A glutamate sits among the greasy side chains of a helix in our target, a DUF960 domain-containing protein from Ruminococcus. That helix, with neighbouring strands and loops, forms the site for a 121-residue nanobody.

The target sequence: MGYRFDGNKYITSGIEAEIPLAIQIMMFESLALMERKAGELDRLQVFRLTTTEKDGTFLLNIRHEQEIPEASMDFFMPVDAAINTKVYIIDDVDHVTMLLAEEY

The starting binder: QWQLVESGGGLVQAGGSLRLSCTASGFTFEDSWMGWYRQTAGNEREWVAFIFTLGYAFYADSVEGRFTISRDNAKNTVYLQMNSLKPEDTAVYYCAASYPVDDPSDEYTYWGQGTPVTVSS

The predicted pose of the binder on its target:
Amino acid sequence: MGYRFDGNKYITSGIEAEIPLAIQIMMFESLALMERKAGELDRLQVFRLTTTEKDGTFLLNIRHEQEIPEASMDFFMPVDAAINTKVYIIDDVDHVTMLLAEEY
Amino acid sequence: QWQLVESGGGLVQAGGSLRLSCTASGFTFEDSWMGWYRQTAGNEREWVAFIFTLGYAFYADSVEGRFTISRDNAKNTVYLQMNSLKPEDTAVYYCAASYPVDDPSDEYTYWGQGTPVTVSS
């Protein structure tokens, strides 16, 4: 049994400023999908957000990864503005924190 | 094979209501986010609403307070309840589904055929 990610959920001011709420919720929901895919959760969950543009339309790729056990999966959704950043979700036992990788 | 079939569109007077349905087959419905988009002639599709796997729902500003998205995982169906309809809601409404993929080159968003909605004054 890996990490549970079942403590209180917190986000940093960087997340609040840069990541739309819908995408924050998607990333938290993705933890359950990762647990089913990989069998257990690593303490550090990594999300790579990259955006491509064609003809004025933005498509966001969210790549969710963990190291041990190694697993990854990708999500795609249309967005109103480009988002290019890396996000962590970390299980700190009593609470779960979402933060920009640059805030770590 | 993934399929999405919309229904429930039609002609309605302003101030009226319609309920759209979208039934899915060929994928794990409960693992998908589901959404509604709409398109008027000569324009790009615009996002209307979406619903996450745990039931959180989000709406475009133009429909918030009037439209409600919901899902019934037992029926593999997502609904769009449209109340207080206005002539500017006239469009073809498309159901969309997306799910996680292992290979980013794989198909990851599926669309239904569309169901037309006309709101007359």

Every structure and binding outcome here is a computational estimate, and none has been measured. Residues are numbered sequentially along each chain, not by an antibody scheme. We compare each candidate with the parent sequence, meaning the best design so far.

Problem: Would the Asp102Leu candidate, edited in CDR3, bind the target better or worse than the parent sequence?

Solution: Worse, by prediction. Asp102 forms a salt bridge with target Lys37, which leucine cannot do, and the candidate has no reliable pose. The charge probably matters, and aspartate stays.

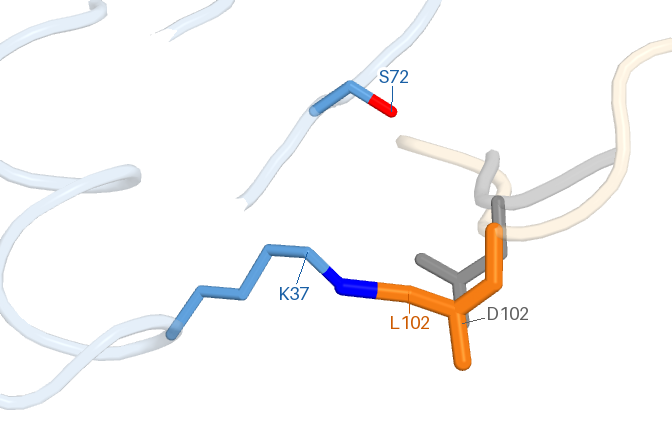
Asp102Leu, with the old side chain in gray, the new in orange, and target Lys37 and Ser72 in blue. In every panel, a dashed line is a polar contact in that particular model; the description keeps to bonds found in a majority of the models.

Problem: I'm curious what you think: does Trp33Ile, in CDR1, leave the target bound more firmly?

Solution: Yes, more firmly in the model, so we keep it. Tryptophan rests against target Met26, whereas isoleucine only grazes Met26 and Phe75. Those light contacts hardly explain the gain; perhaps the large ring is an awkward fit.

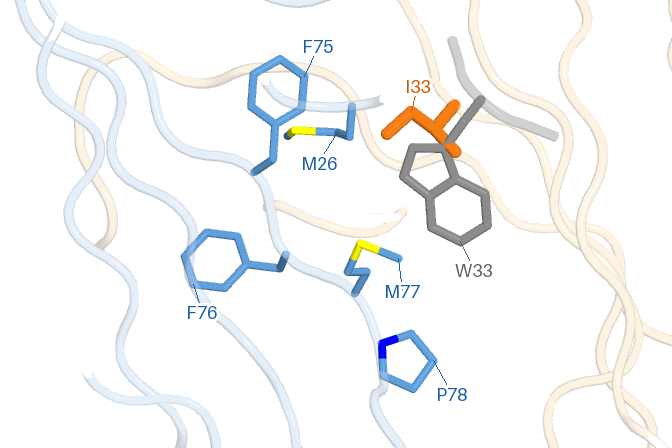
Trp33Ile beside target Met26, Phe75 and Met77.

Problem: Does the Phe52Leu candidate, edited in CDR2, bind more tightly than the parent sequence?

Solution: Yes, it is predicted to, and the edit carries forward. Leucine keeps phenylalanine's contacts with target Ile25, Met26 and Glu29 but gives up Ala22, while binder Tyr37 leaves target Pro78. A smaller hydrophobic side chain may settle more comfortably against the helix.

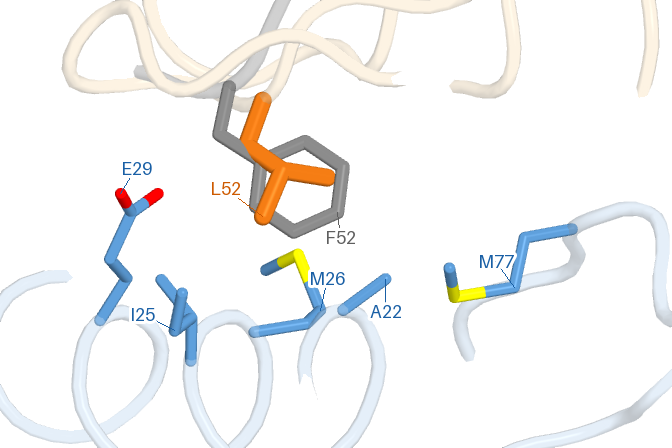
Phe52Leu with target Ala22, Ile25, Met26 and Glu29.

Problem: How do Pro100Ile and Tyr108Phe, together in CDR3, look for binding?

Solution: Very poor; predicted binding deteriorates sharply. In the parent sequence, Pro100 lies against target Met73 and Phe75, and Tyr108 against Phe76. The candidate cannot be placed with confidence. Losing proline's rigidity or tyrosine's hydroxyl could be responsible, and we keep neither edit.

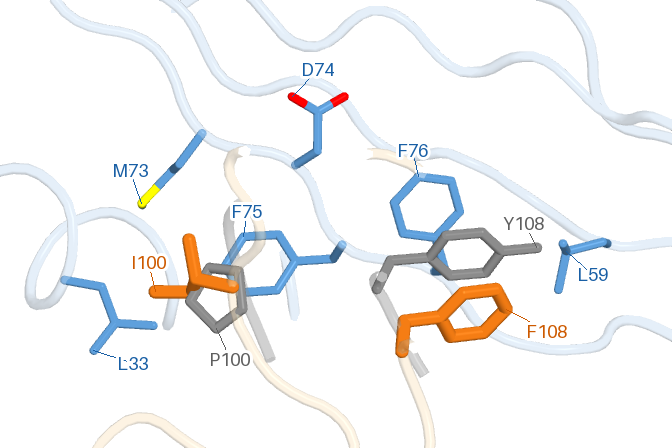
Pro100Ile and Tyr108Phe near target Met73, Phe75 and Phe76.

Problem: Does Leu52Arg weaken the interaction between binder and target?

Solution: Yes, it greatly weakens the modelled interaction. Leucine touches target Ile25, Met26 and Glu29, while arginine yields no convincing pose. Despite the nearby glutamate, a long, charged side chain seems ill suited to this largely greasy patch.

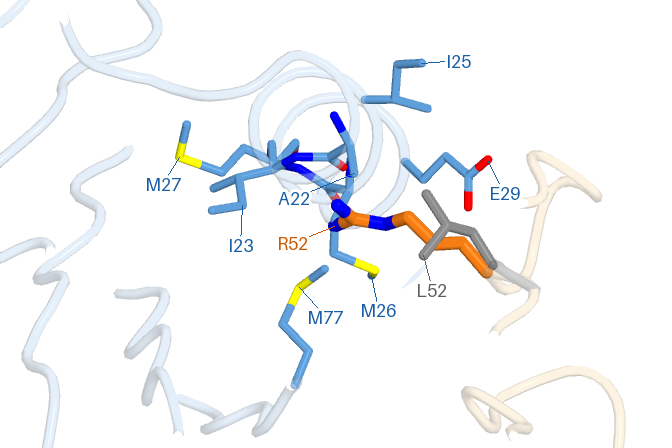
Leu52Arg laid onto the pose of the parent sequence, with target Ile25, Met26 and Glu29.

Problem: Would the Tyr56Asn candidate, edited in CDR2, bind the target better or worse than the parent sequence?

Solution: Neither; the prediction is about the same, and tyrosine stays. Both residues contact target Ile25, and asparagine adds a hydrogen bond to Glu29. That bond may simply offset the loss of the ring.

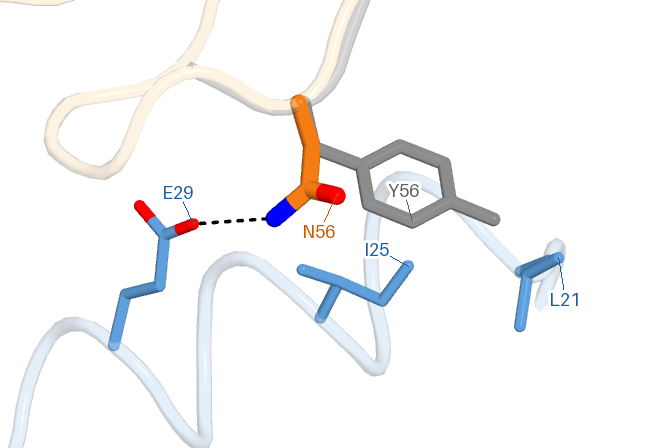
Tyr56Asn beside target Leu21, Ile25 and Glu29.

Problem: Do you expect Leu52Arg with Asp102Gln to leave the target bound more firmly?

Solution: No, far less firmly, as computed. The edits remove both the leucine lying against the target helix and the charge pairing with target Lys37, and no trustworthy pose emerges. Arginine is very damaging alone, so we cannot tell what glutamine contributes.

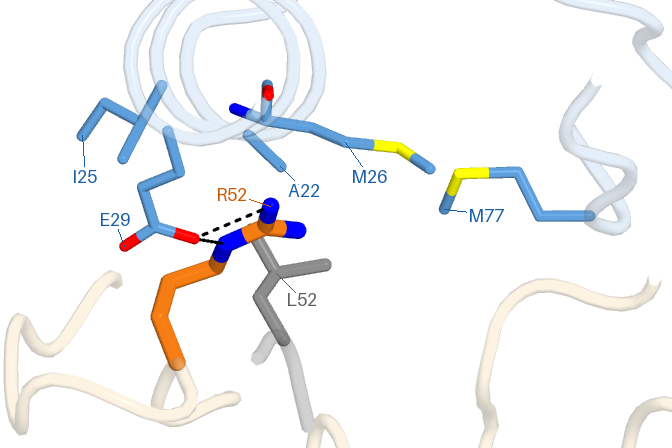
The Leu52Arg edit with target Ala22, Ile25, Met26 and Glu29.

Problem: Does the Thr109Pro candidate, edited in CDR3, bind more tightly than the parent sequence?

Solution: Yes, far more tightly by prediction, and it becomes the parent sequence. Threonine has no lasting contact with the target, but proline nestles against Leu59 and Phe76 on its strands. In the binder framework, Trp47 gains packing and a hydrogen bond with target Asp80, while Glu44 meets target Gly56 and escapes the like charge of target Asp55. Proline plausibly supplies a hydrophobic surface while stiffening the loop.

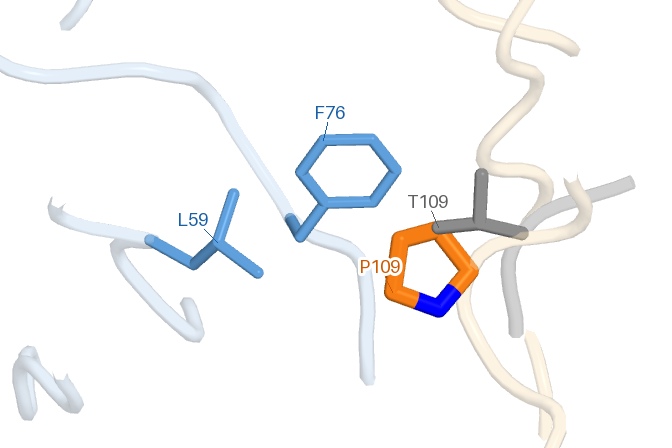
Thr109Pro beside target Leu59 and Phe76.

Problem: How does Pro109Gly look for binding?

Solution: Very poor; computed binding falls steeply, so proline stays. Glycine lets go of target Leu59 and Phe76, and binder Ile33, Trp47 and Ser98 lose their packing against target Met77, Asp80 and Phe76, respectively. Flexible and without a side chain, glycine offers neither of proline's likely advantages.

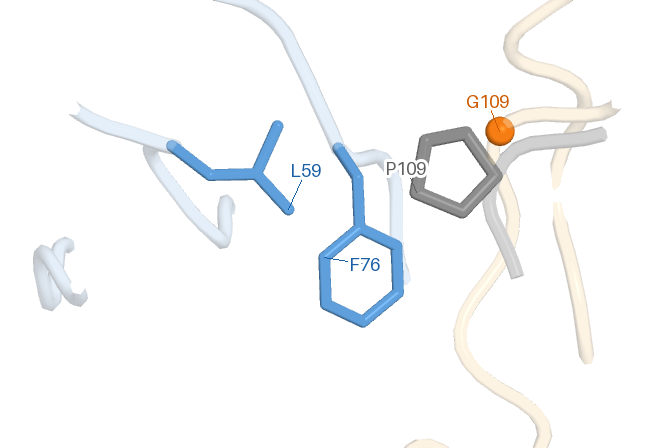
Pro109Gly beside target Leu59 and Phe76.

Problem: Do Ile33Met and Thr53Leu together weaken the interaction?

Solution: No, the predicted interaction tightens, and both carry forward. Methionine touches target Met26, Phe75 and Met77, as isoleucine by now does. In CDR2, Leu53 gives up threonine's side-chain hydrogen bond to target Glu29, keeps the backbone one, and lies against Met26, Glu29 and Leu33. Binder Phe58 also gains target Met77 and Pro78, and binder Tyr56 replaces Phe50 against target Ala22. Broader hydrophobic contact may explain the gain, but we cannot credit either edit alone.

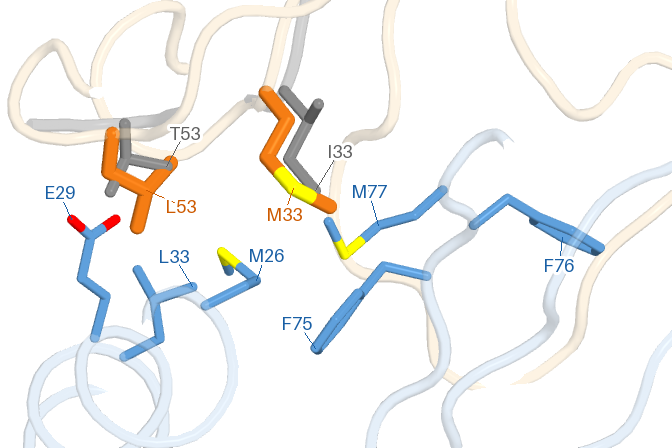
Ile33Met and Thr53Leu with target Met26, Glu29, Leu33, Phe75 and Met77.

Problem: Would the Asp31Gly candidate, edited in CDR1, bind better or worse than the parent sequence?

Solution: Far worse in the model. Aspartate leans on target Leu33 and forms a salt bridge with Arg36; glycine merely brushes Leu33. Contacts shift elsewhere too, but the missing charge pair is the likeliest cause, so we retain aspartate.

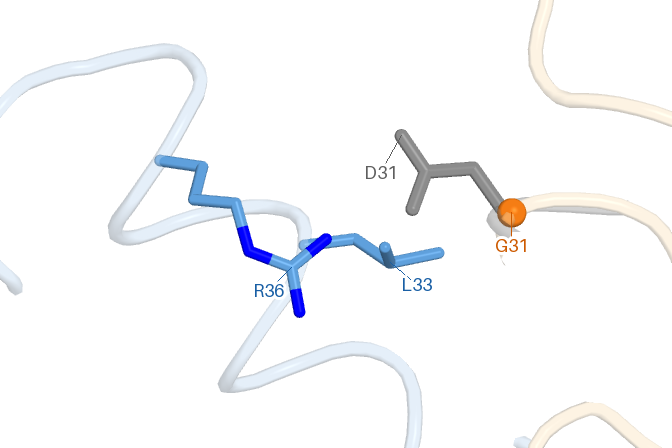
Asp31Gly near target Leu33 and Arg36.

Problem: I'd welcome your view: do Tyr56Asn and Ser98Asp leave the target bound more firmly?

Solution: No, much less firmly, by prediction. Asn56 keeps target Ile25, loses Ala22 and bonds to Glu29. In CDR3, Asp98 retains serine's packing against target Phe76 and the hydrogen bond to its backbone, and adds Phe75. Since Tyr56Asn is neutral in an earlier parent sequence, suspicion falls on placing a charge beside two aromatic rings, though Ser98Asp is not tested alone.

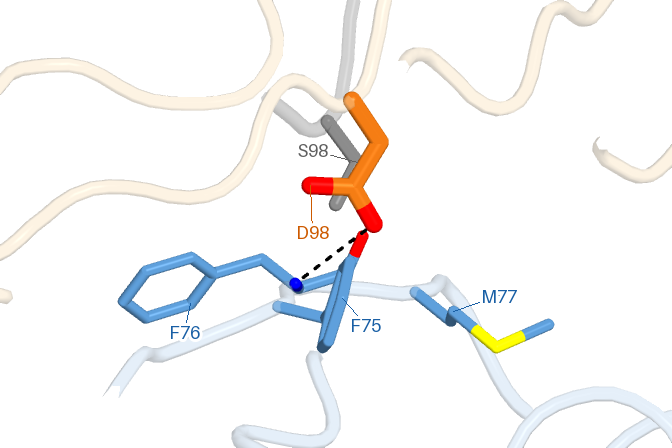
The Ser98Asp edit with target Phe75, Phe76 and Met77.

Problem: Does the candidate carrying Leu52Arg and Tyr108Lys bind more tightly?

Solution: No; modelled binding is far weaker. The pose shifts, and Arg52 trades leucine's contacts with target Ile25 and Met26 for a salt bridge to Glu29 and a hydrogen bond to its backbone. Lys108 loses tyrosine's contacts with target Phe75 and Phe76, along with the backbone hydrogen bond to Lys54. A new salt bridge apparently cannot repay these combined losses.

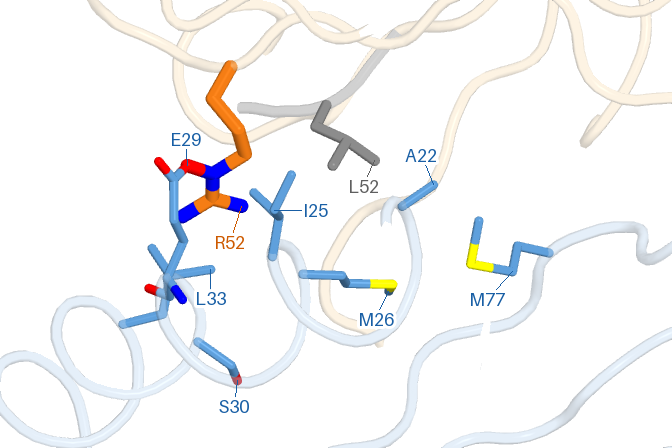
The Leu52Arg edit with target Ile25, Met26, Glu29 and Leu33.

Problem: How does Leu54Trp, in CDR2, look for binding?

Solution: Unremarkable, with predicted binding essentially unchanged, so leucine stays. Both side chains rest on target Glu29, and the candidate adds a backbone hydrogen bond to it. This position seems to tolerate bulk without rewarding it.

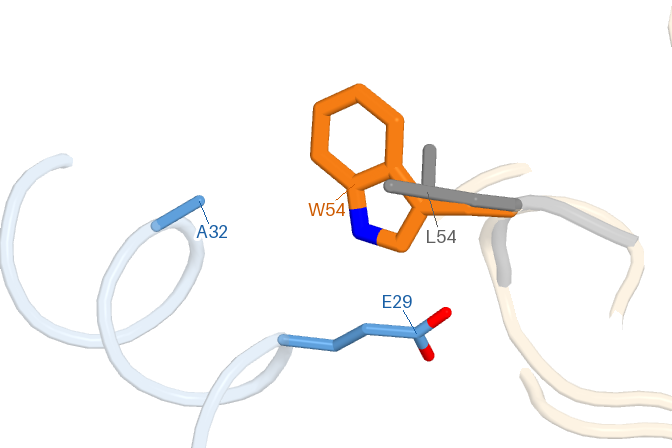
Leu54Trp beside target Glu29 and Ala32.

Problem: Does Leu52Asp weaken the interaction?

Solution: Yes, severely, according to the prediction. Aspartate keeps target Ile25, loses Met26 and brings its negative charge close to Glu29. The pose shifts, and binder Met33 parts from target Phe75 and Met77. Repulsion probably contributes, but arginine also fares badly, suggesting that this spot disfavors either charge.

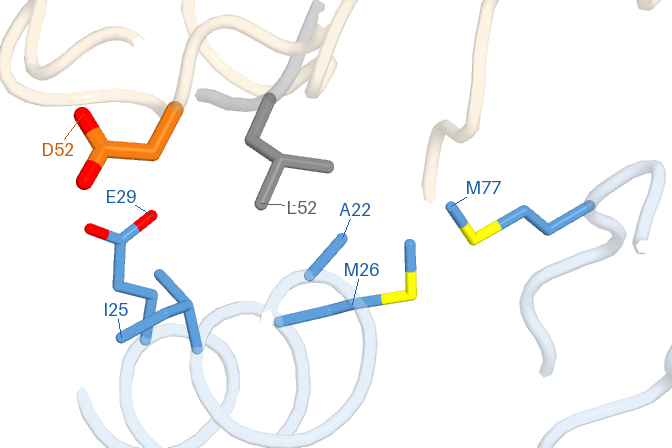
Leu52Asp with target Ile25, Met26, Glu29 and Met77.

Problem: Would the candidate carrying Leu53Lys and Phe58Ala, both in CDR2, bind the target better or worse than the parent sequence?

Solution: Far worse, as computed, and we keep neither edit. Lys53 holds on to target Glu29 and Leu33 but loses Met26. Ala58 makes none of phenylalanine's contacts with target Ala22, Met77 and Pro78. Both edits strip away hydrophobic contact, so either or both could be responsible.

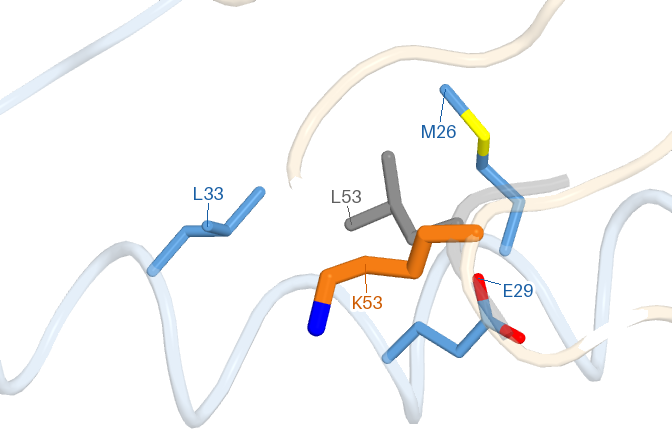
The Leu53Lys edit with target Met26, Glu29 and Leu33.

The best design overall differs from the start by Trp33Met, Phe52Leu, Thr53Leu and Thr109Pro. It is predicted to bind far better, with a confidently modelled interface.

Its sequence: QWQLVESGGGLVQAGGSLRLSCTASGFTFEDSMMGWYRQTAGNEREWVAFILLLGYAFYADSVEGRFTISRDNAKNTVYLQMNSLKPEDTAVYYCAASYPVDDPSDEYPYWGQGTPVTVSS

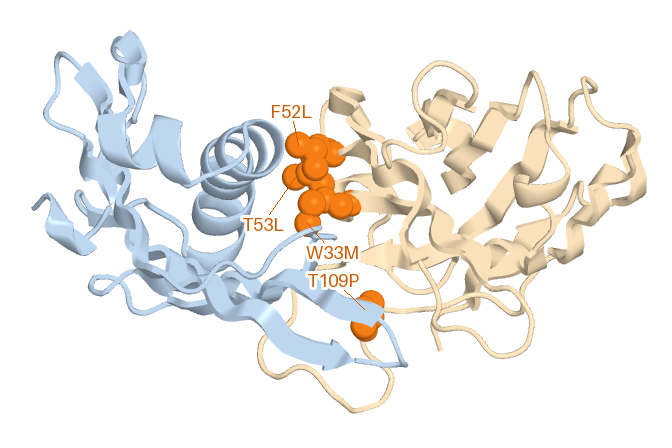
The whole final complex, with the target in pale blue, the binder in pale orange, and side chains that differ from the start as orange spheres.

So what does this target want from a binder? Along its helix, the predictions favor moderately sized hydrophobic side chains: leucine at binder position 52, and Met33 with Leu53, supported as a pair. They also favor aspartates at binder positions 31 and 102, opposite target Arg36 and Lys37.

Toward the strands, they strongly favor proline at binder position 109, against target Leu59. Binder Phe58, Ser98, Pro100 and Tyr108 look worth preserving, although that evidence comes from paired edits, while positions 54 and 56 tolerate the single edits tried.

The predictions argue against a charge at binder position 52, glycine at 31 or 109, and probably an acid at 98. Extra polar bonds to target Glu29 bring no predicted gain in these candidates; the favored designs cover the hydrophobic surface around it.